# A minibinder against an Acinetobacter lipocalin-like protein

The starting design is a 72-residue minibinder that sets its second helix and third strand against a lipocalin-like domain-containing protein from Acinetobacter. Nothing here has been tested at the bench: structures and effects on binding alike are computed predictions.

Target sequence: MNISWLKFLFLFLLISYTHAETNLIGIWQGVYENQKVKMPQDRFKECLIKNRTLTISTTNIVDEIKSFTCDLGNGKYSRFENWQKRSEIDSIIEKENYYLVHYSHCWFNCYEKYKKKDQSSIALEYKNDISIFTKIK

Starting binder: MTLTAIRRVADAVKDELPDGVIDVLDMDDAGYVRIRVRVGGDEIPVRVSTDLSPEEVAAALRAFRDFLRRSR

Structure prediction before any mutation:
């Protein structure tokens, strides 16, 4: 037993620790799952969700809605401008059924749960609203 | 719809949930009414066509308001 083995073990641990990437890192596309109700609010919701992406890195989340024109089903359209919000993050903590994201510039409730829905889908919940995303990169 | 009518709809949507602000600004060169929807520190610019019905304008504003409420 020698010091060289301990150096390899420490290096191995450090490499593993610094490569602790989560499946949350990537690009996520909004998915609209409500197909049964075509009330006006549902049409706009569908347009919003289908044009929404989350780009998640180790340091930030970019929540973006691409510019779109929403067909209202009667030859009328509404145009919405590109919008984005960049949120800096301190950490991502992986749990069994969700990721816990800690945002940097928040005084209260600086955490958000990104629930694991299945192998390539996550959900963000806020009160009674659920936003579903599927990983595309 | 007129600008005044769109303001009336926006005020009604704002009053449903008083944790947000909906400001109707003006009409742009393409005939869209510019509206600012704000909840907390987040805001989104929205452009609505004047050929929408009151229900369609309300639905658009509610969708954006609800989206911003999910953003913390």
């Amino acid at each position: 037993m020698n010091i060289s083995w301990l150096k390899f073990l420490f290096l191995f641990l450090l490499i593993s620790y610094t490569h602790a990437e989560t499946n949350l890192i990537g690009i996520w596309q909004g998915v609209y799952e409500n197909q049964k109700v075509k009330m006006p609010q549902d049409r706009f919701k569908e347009c919003l969700i289908k044009n929404r992406t989350l780009t998640i890195s180790t340091t930030n989340i970019v929540d973006e809605i691409k510019s779109f024109t929403c067909d209202l089903g009667n030859g009328k359209y509404s145009r919405f401008e590109n919008w984005q919000k960049r949120s800096e993050i301190d950490s991502i903590i992986e749990k069994e059924n969700y990721y816990l994201v800690h945002y940097s510039h928040c005084w209260f409730n600086c955490y958000e749960k990104y629930k694991k829905k299945d192998q390539s889908s996550i959900a963000l919940e806020y009160k009674n609203d659920i936003s579903i995303f599927t990983k595309i990169k | 719809m007129t600008l005044t009518a769109i303001r009336r709809v926006a005020d009604a949507v704002k009053d449903e949930l008083p944790d947000g602000v909906i400001d109707v600004l003006d009409m742009d060169d393409a005939g869209y009414v510019r509206i600012r929807v704000r909840v907390g520190g987040d805001e989104i610019p929205v452009r609505v066509s004047t050929d929408l019905s009151p229900e369609e304008v309300a639905a658009a504003l509610r969708a954006f308001r609800d989206f911003l409420r999910r953003s913390r």

The binder's helix covers target Phe44, Leu48, Phe80 and Trp83, while its strand runs beside target Phe80 to Lys85. Each candidate carries mutations to the working design, the best binder so far, and is compared with it.

## The second helix and its neighbors

What happens if Leu52 goes to Tyr and Ser71 to Asp? The loop leucine rests on target Leu72 and Lys76, and the serine grazes target Asp63, Trp83 and Lys85. The candidate underperforms in silico, with no reliable placement on the target. A bulky ring may crowd the loop, or the new acid may repel target Asp63.

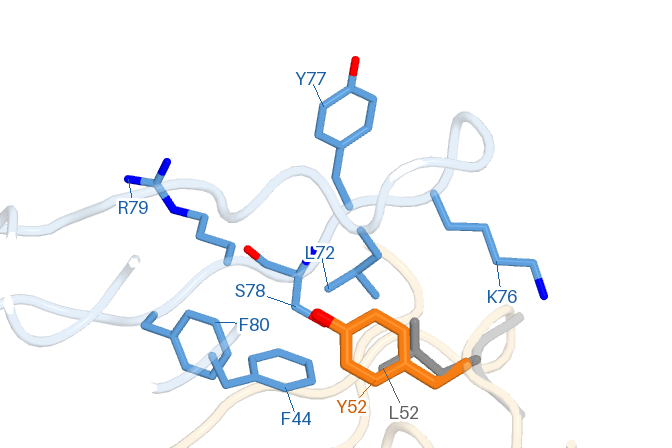
Leu52 to Tyr, overlaid on the earlier pose near target Leu72 and Lys76, with the old side chain gray, the new one orange and target residues blue. The close-ups each come from a single predicted structure, whose polar contacts are dashed; the description keeps to bonds found in a majority of the models.

How about Leu68 to Val with Arg69 to Gln? Leu68 leans on target Trp83, while Arg69 sits near the like charge of target Lys127. This pair underperforms, and its pose is uncertain. Valine is shorter and less suited to helices, which may outweigh any relief of repulsion.

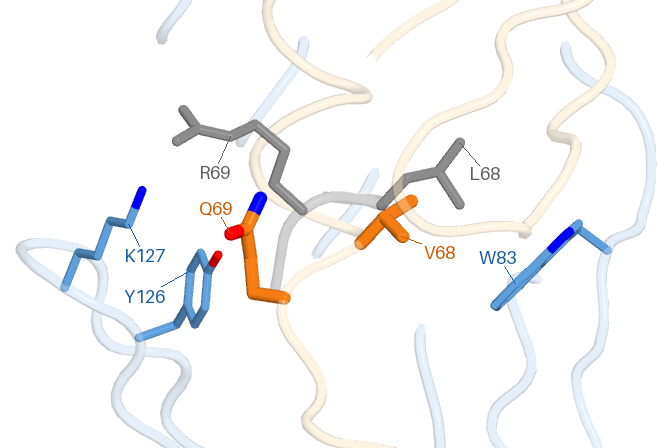
Leu68 to Val and Arg69 to Gln, overlaid on the earlier pose near target Trp83 and Lys127.

Then what of Arg69 to Trp alone, again removing the charge near target Lys127? The result is about even. The tryptophan finds no steady partner, suggesting that this position contributes little.

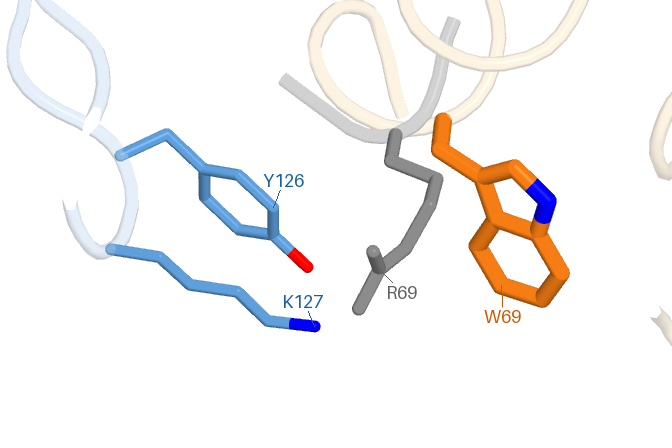
Arg69 to Trp beside target Tyr126 and Lys127.

What follows from Ala59 to Gly and Ala63 to Asp? Both alanines touch target Phe44, and Ala59 also meets target Pro40 and Gln41. The candidate underperforms and has no dependable pose. Burying a charge against an aromatic ring is a plausible cost, though the mutations are not separated.

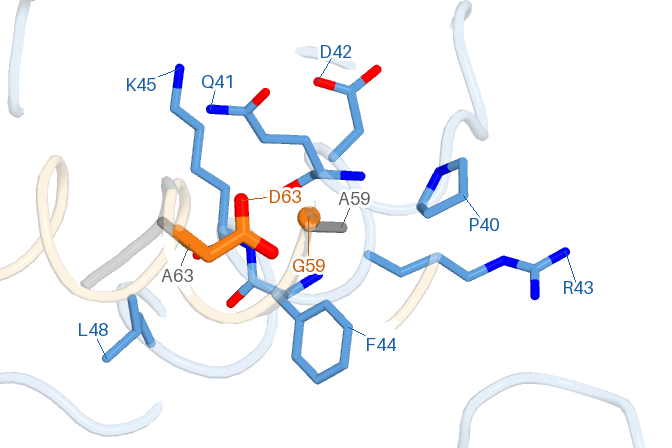
Ala59 to Gly and Ala63 to Asp, overlaid on the earlier pose near target Pro40, Gln41 and Phe44.

Does Asp66 to Glu matter, when the aspartate only brushes target Asp129? It does: the longer acid underperforms in silico, leaving the placement unresolved. So faint a starting contact does not explain the loss.

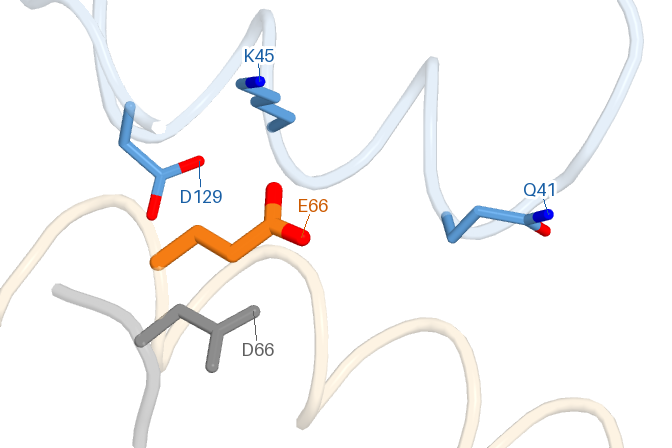
Asp66 to Glu with target Gln41, Lys45 and Asp129.

## The strand edge and the aromatic contacts

Where do Pro45 to Asn and Arg70 to Asp lead? The proline skims target Glu81 and Trp83, and the arginine lies against target Tyr126 and Asp129. This candidate outperforms the start and becomes the working design. Asn45 forms a backbone hydrogen bond with target Glu81, perhaps using the amide hydrogen that proline lacks. Asp70 still touches target Tyr126 but brings a like charge near target Asp129. Neither mutation can take sole credit.

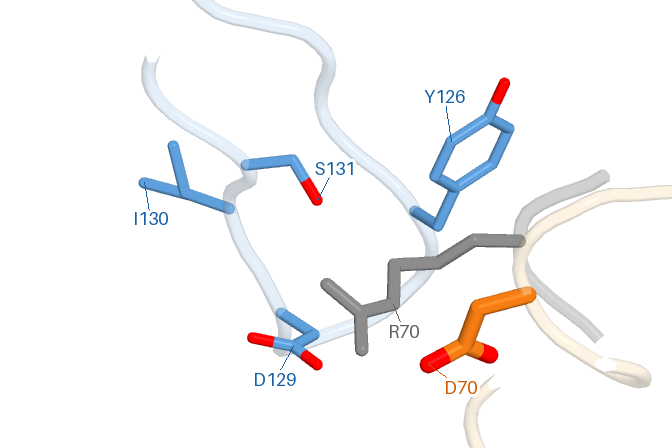
Arg70 to Asp beside target Tyr126 and Asp129.

What about Glu43 to Leu with Phe67 to His? Glu43 now hardly reaches target Trp83, whereas Phe67 nestles against target Arg52, Ile65 and Trp83. The pair underperforms by a wide margin, with no trustworthy pose. A smaller, polar ring probably suits this largely hydrophobic patch poorly, although Leu43 may share the blame.

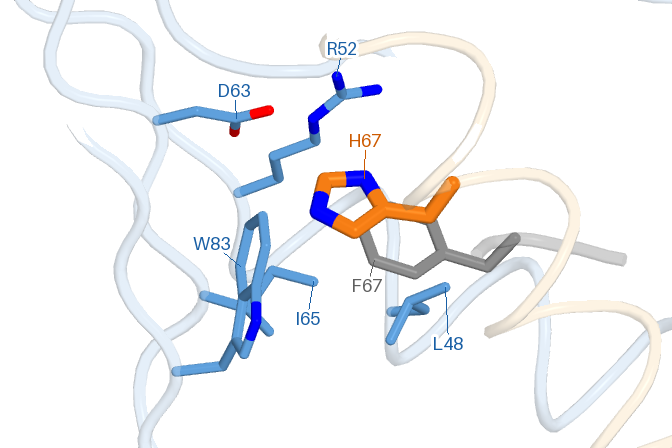
Phe67 to His among target Arg52, Ile65 and Trp83.

What if Tyr32 goes to Phe and Asn45 back to Pro? Tyr32 lies on target Arg79, and Asn45 has its backbone bond to target Glu81. The two designs finish roughly level, so the working design stays. Phe32 touches target Tyr77 as well as Arg79, Pro45 rests on target Glu81, and binder Glu56 leaves target Pro40. Either the backbone bond matters little or the new packing offsets its loss.

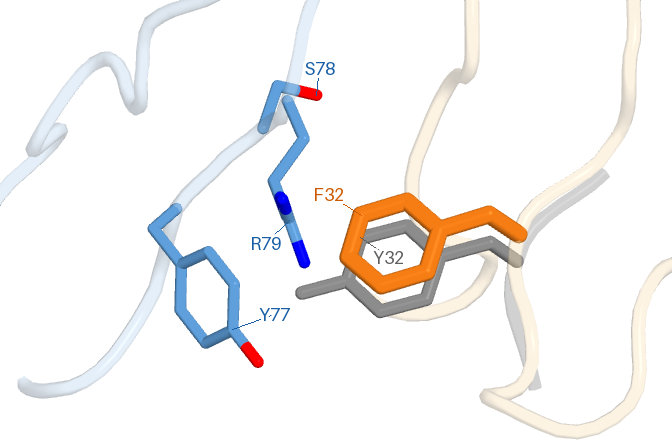
Tyr32 to Phe beside target Tyr77, Ser78 and Arg79.

And if Tyr32 to Phe comes with Phe67 to Met, changing the rings on target Arg79 and on target Arg52, Ile65 and Trp83? This combination underperforms. Phe32 again adds target Tyr77, but Met67 loses target Arg52, and binder Asp66 approaches the like charge of target Asp129. A flexible chain probably fills the site less well than a flat ring.

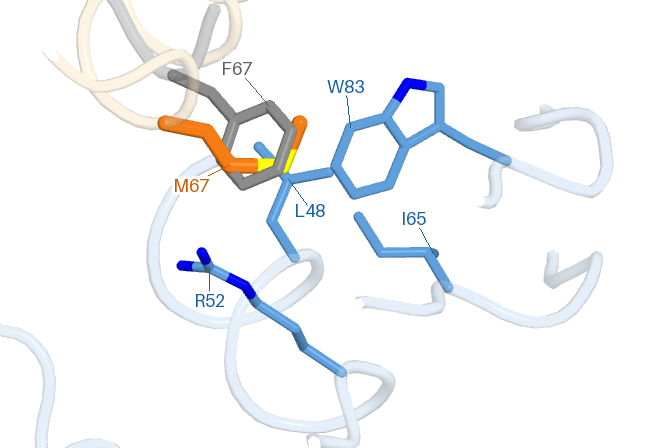
Phe67 to Met among target Leu48, Arg52, Ile65 and Trp83.

What does Phe64 to Tyr do, adding a hydroxyl to the ring that sits on target Leu48 and Phe80? It outperforms the working design by far in silico and replaces it. Tyr64 keeps those partners, adds target Phe44 and hydrogen-bonds to target Ser78. The likely benefit is that the ring stays in hydrophobic company while its polar tip finds a partner.

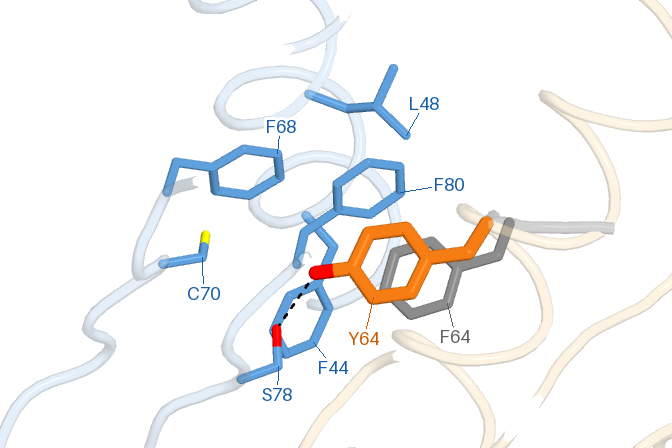
Phe64 to Tyr among target Phe44, Leu48, Ser78 and Phe80.

## The binder's sheet and flanking loops

How do Ile44 to Leu and Arg72 to Asp fare? The isoleucine contacts target Phe80 and Trp83, and the terminal arginine is near the like charge of target Lys127. Together they underperform badly. Leu44 keeps the same partners, Asp72 just reaches target Lys85, and binder Glu56 slips off target Pro40. These contacts explain little, though isoleucine's branching near the backbone generally suits strands better.

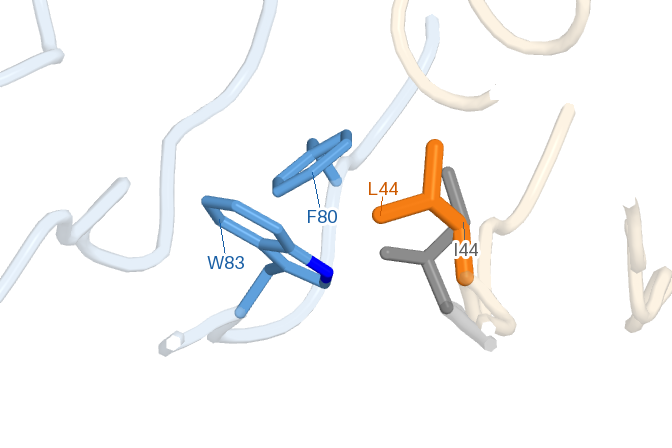
Ile44 to Leu against target Phe80 and Trp83.

What does Tyr32 to Phe do by itself, now that the tyrosine both touches and hydrogen-bonds to target Tyr77? It makes no real difference and is not kept. The ring contact survives without the bond, so the hydroxyl seems dispensable.

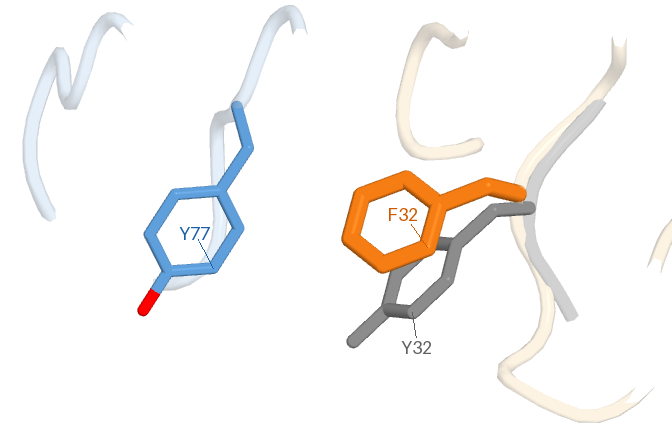
Tyr32 to Phe beside target Tyr77.

What comes of Val46 to Leu and Leu68 to Phe, enlarging the side chains on target Phe80 and Trp83, respectively? The candidate underperforms heavily. Phe68 stays on target Trp83, but Leu46 leaves target Phe80, and binder Tyr64 loses target Phe44 and its bond to target Ser78. Despite new contacts elsewhere, including a salt bridge from binder Asp66 to target Lys45, the extra bulk appears to unsettle the central packing.

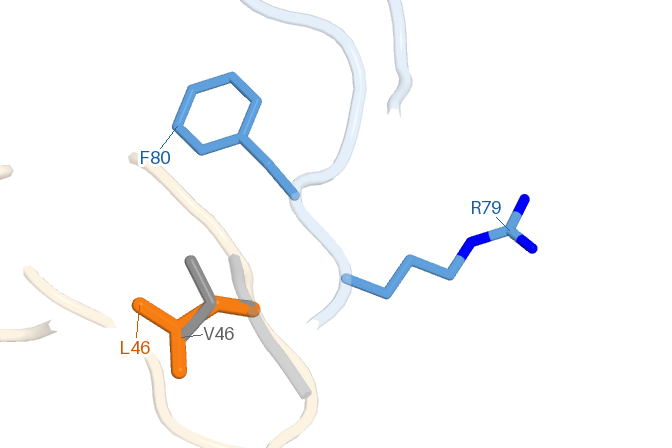
Val46 to Leu near target Arg79 and Phe80.

How about Tyr32 to Trp with Ala59 to Gly? The tyrosine engages target Tyr77, and the alanine meets target Pro40, Gln41 and Phe44. This pair outperforms in silico and is carried forward. Trp32 spans target Tyr77 and Ser78, while Gly59 only grazes the alanine's partners. Binder Leu52 gains target Phe44, Arg62 gains target Gln41, and Tyr64 gains target Phe68. A broader ring, a more closely seated helix, or both could be responsible.

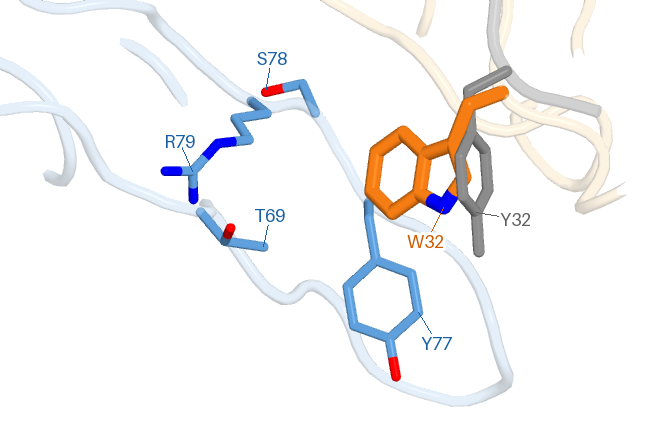
Tyr32 to Trp near target Tyr77, Ser78 and Arg79.

What happens with Arg47 to Gln and Leu52 to Met? Arg47 has a backbone bond to target Arg79 and a salt bridge to target Glu81, while Leu52 touches target Phe44, Lys76 and Tyr77. The candidate underperforms. Gln47 adds hydrogen bonds to target Ser78 and Arg79 but gives up the salt bridge. Met52 shifts to target Leu72 and Ser78, and binder Ser49 loses its bonds to the backbone of target Tyr77. The new bonds apparently do not repay these losses.

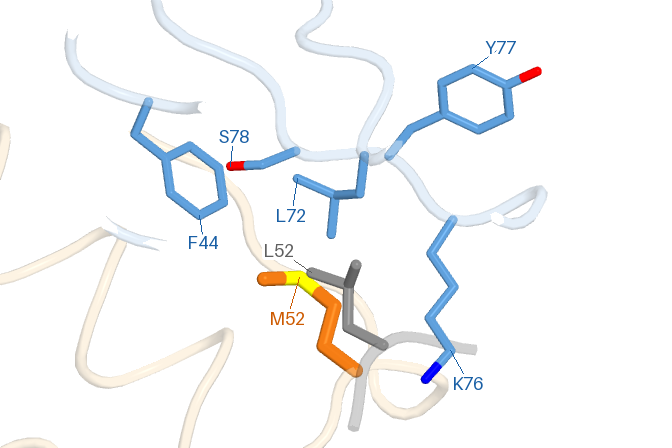
Leu52 to Met among target Phe44, Leu72, Lys76, Tyr77 and Ser78.

And Leu52 to Met with Asp66 to Glu? The leucine has the same partners, and Asp66 now hydrogen-bonds to target Gln41. This candidate underperforms severely, with no credible pose. Both mutations have appeared in weaker candidates before, so either or both may be at fault.

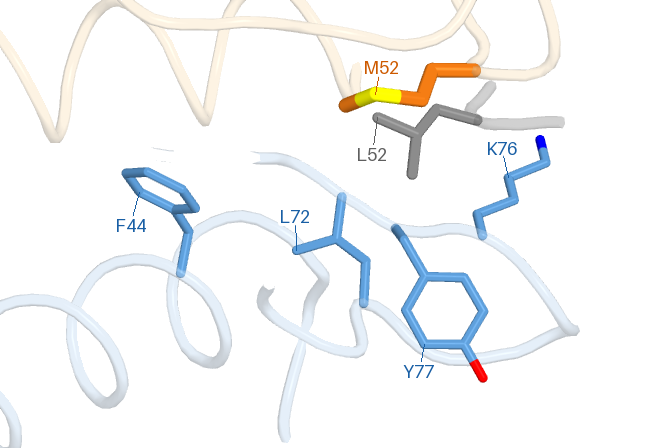
Leu52 to Met near target Phe44, Lys76 and Tyr77.

## The whole interface

The best design carries Tyr32 to Trp, Pro45 to Asn, Ala59 to Gly, Phe64 to Tyr and Arg70 to Asp. It far outperforms the start in silico, and its interface is predicted with confidence.

Best binder: MTLTAIRRVADAVKDELPDGVIDVLDMDDAGWVRIRVRVGGDEINVRVSTDLSPEEVAGALRAYRDFLRDSR

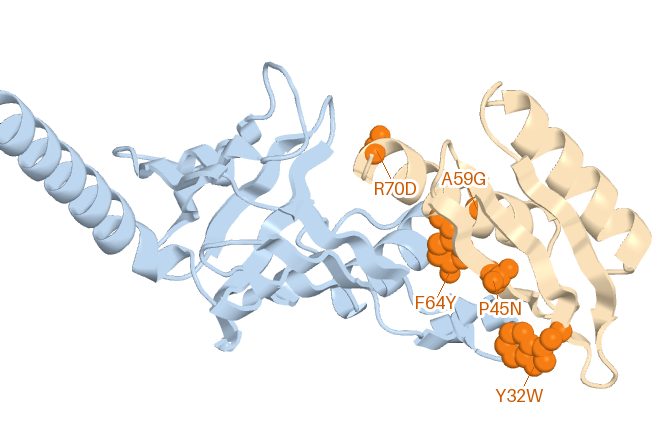
The whole complex, with the target pale blue, the binder pale orange and the side chains that differ from the start as orange spheres.

The predictions favor a binder that covers the target's hydrophobic face with aromatic rings. The clearest preference is for Tyr64, tucked among target Phe44, Leu48, Phe68 and Phe80 and bonded to target Ser78. Beside it, Phe67 covers target Ile65 and Trp83, and Leu68 also rests on that tryptophan. Small residues at binder positions 59, 60 and 63 face target Phe44.

Along the strand, the favored design sets branched Ile44 and Val46 against target Phe80, pairs backbones through Asn45, Arg47 and Ser49, and bridges Arg47 to target Glu81. Trp32 and Leu52 flank target Tyr77, while binder position 69 appears tolerant.

The predictions argue against lengthening Asp66. More tentatively, since these mutations came in pairs, they discourage a charge at binder position 63, extra bulk at 46, and replacing Ile44, Arg47, Leu52, Phe67 or Leu68.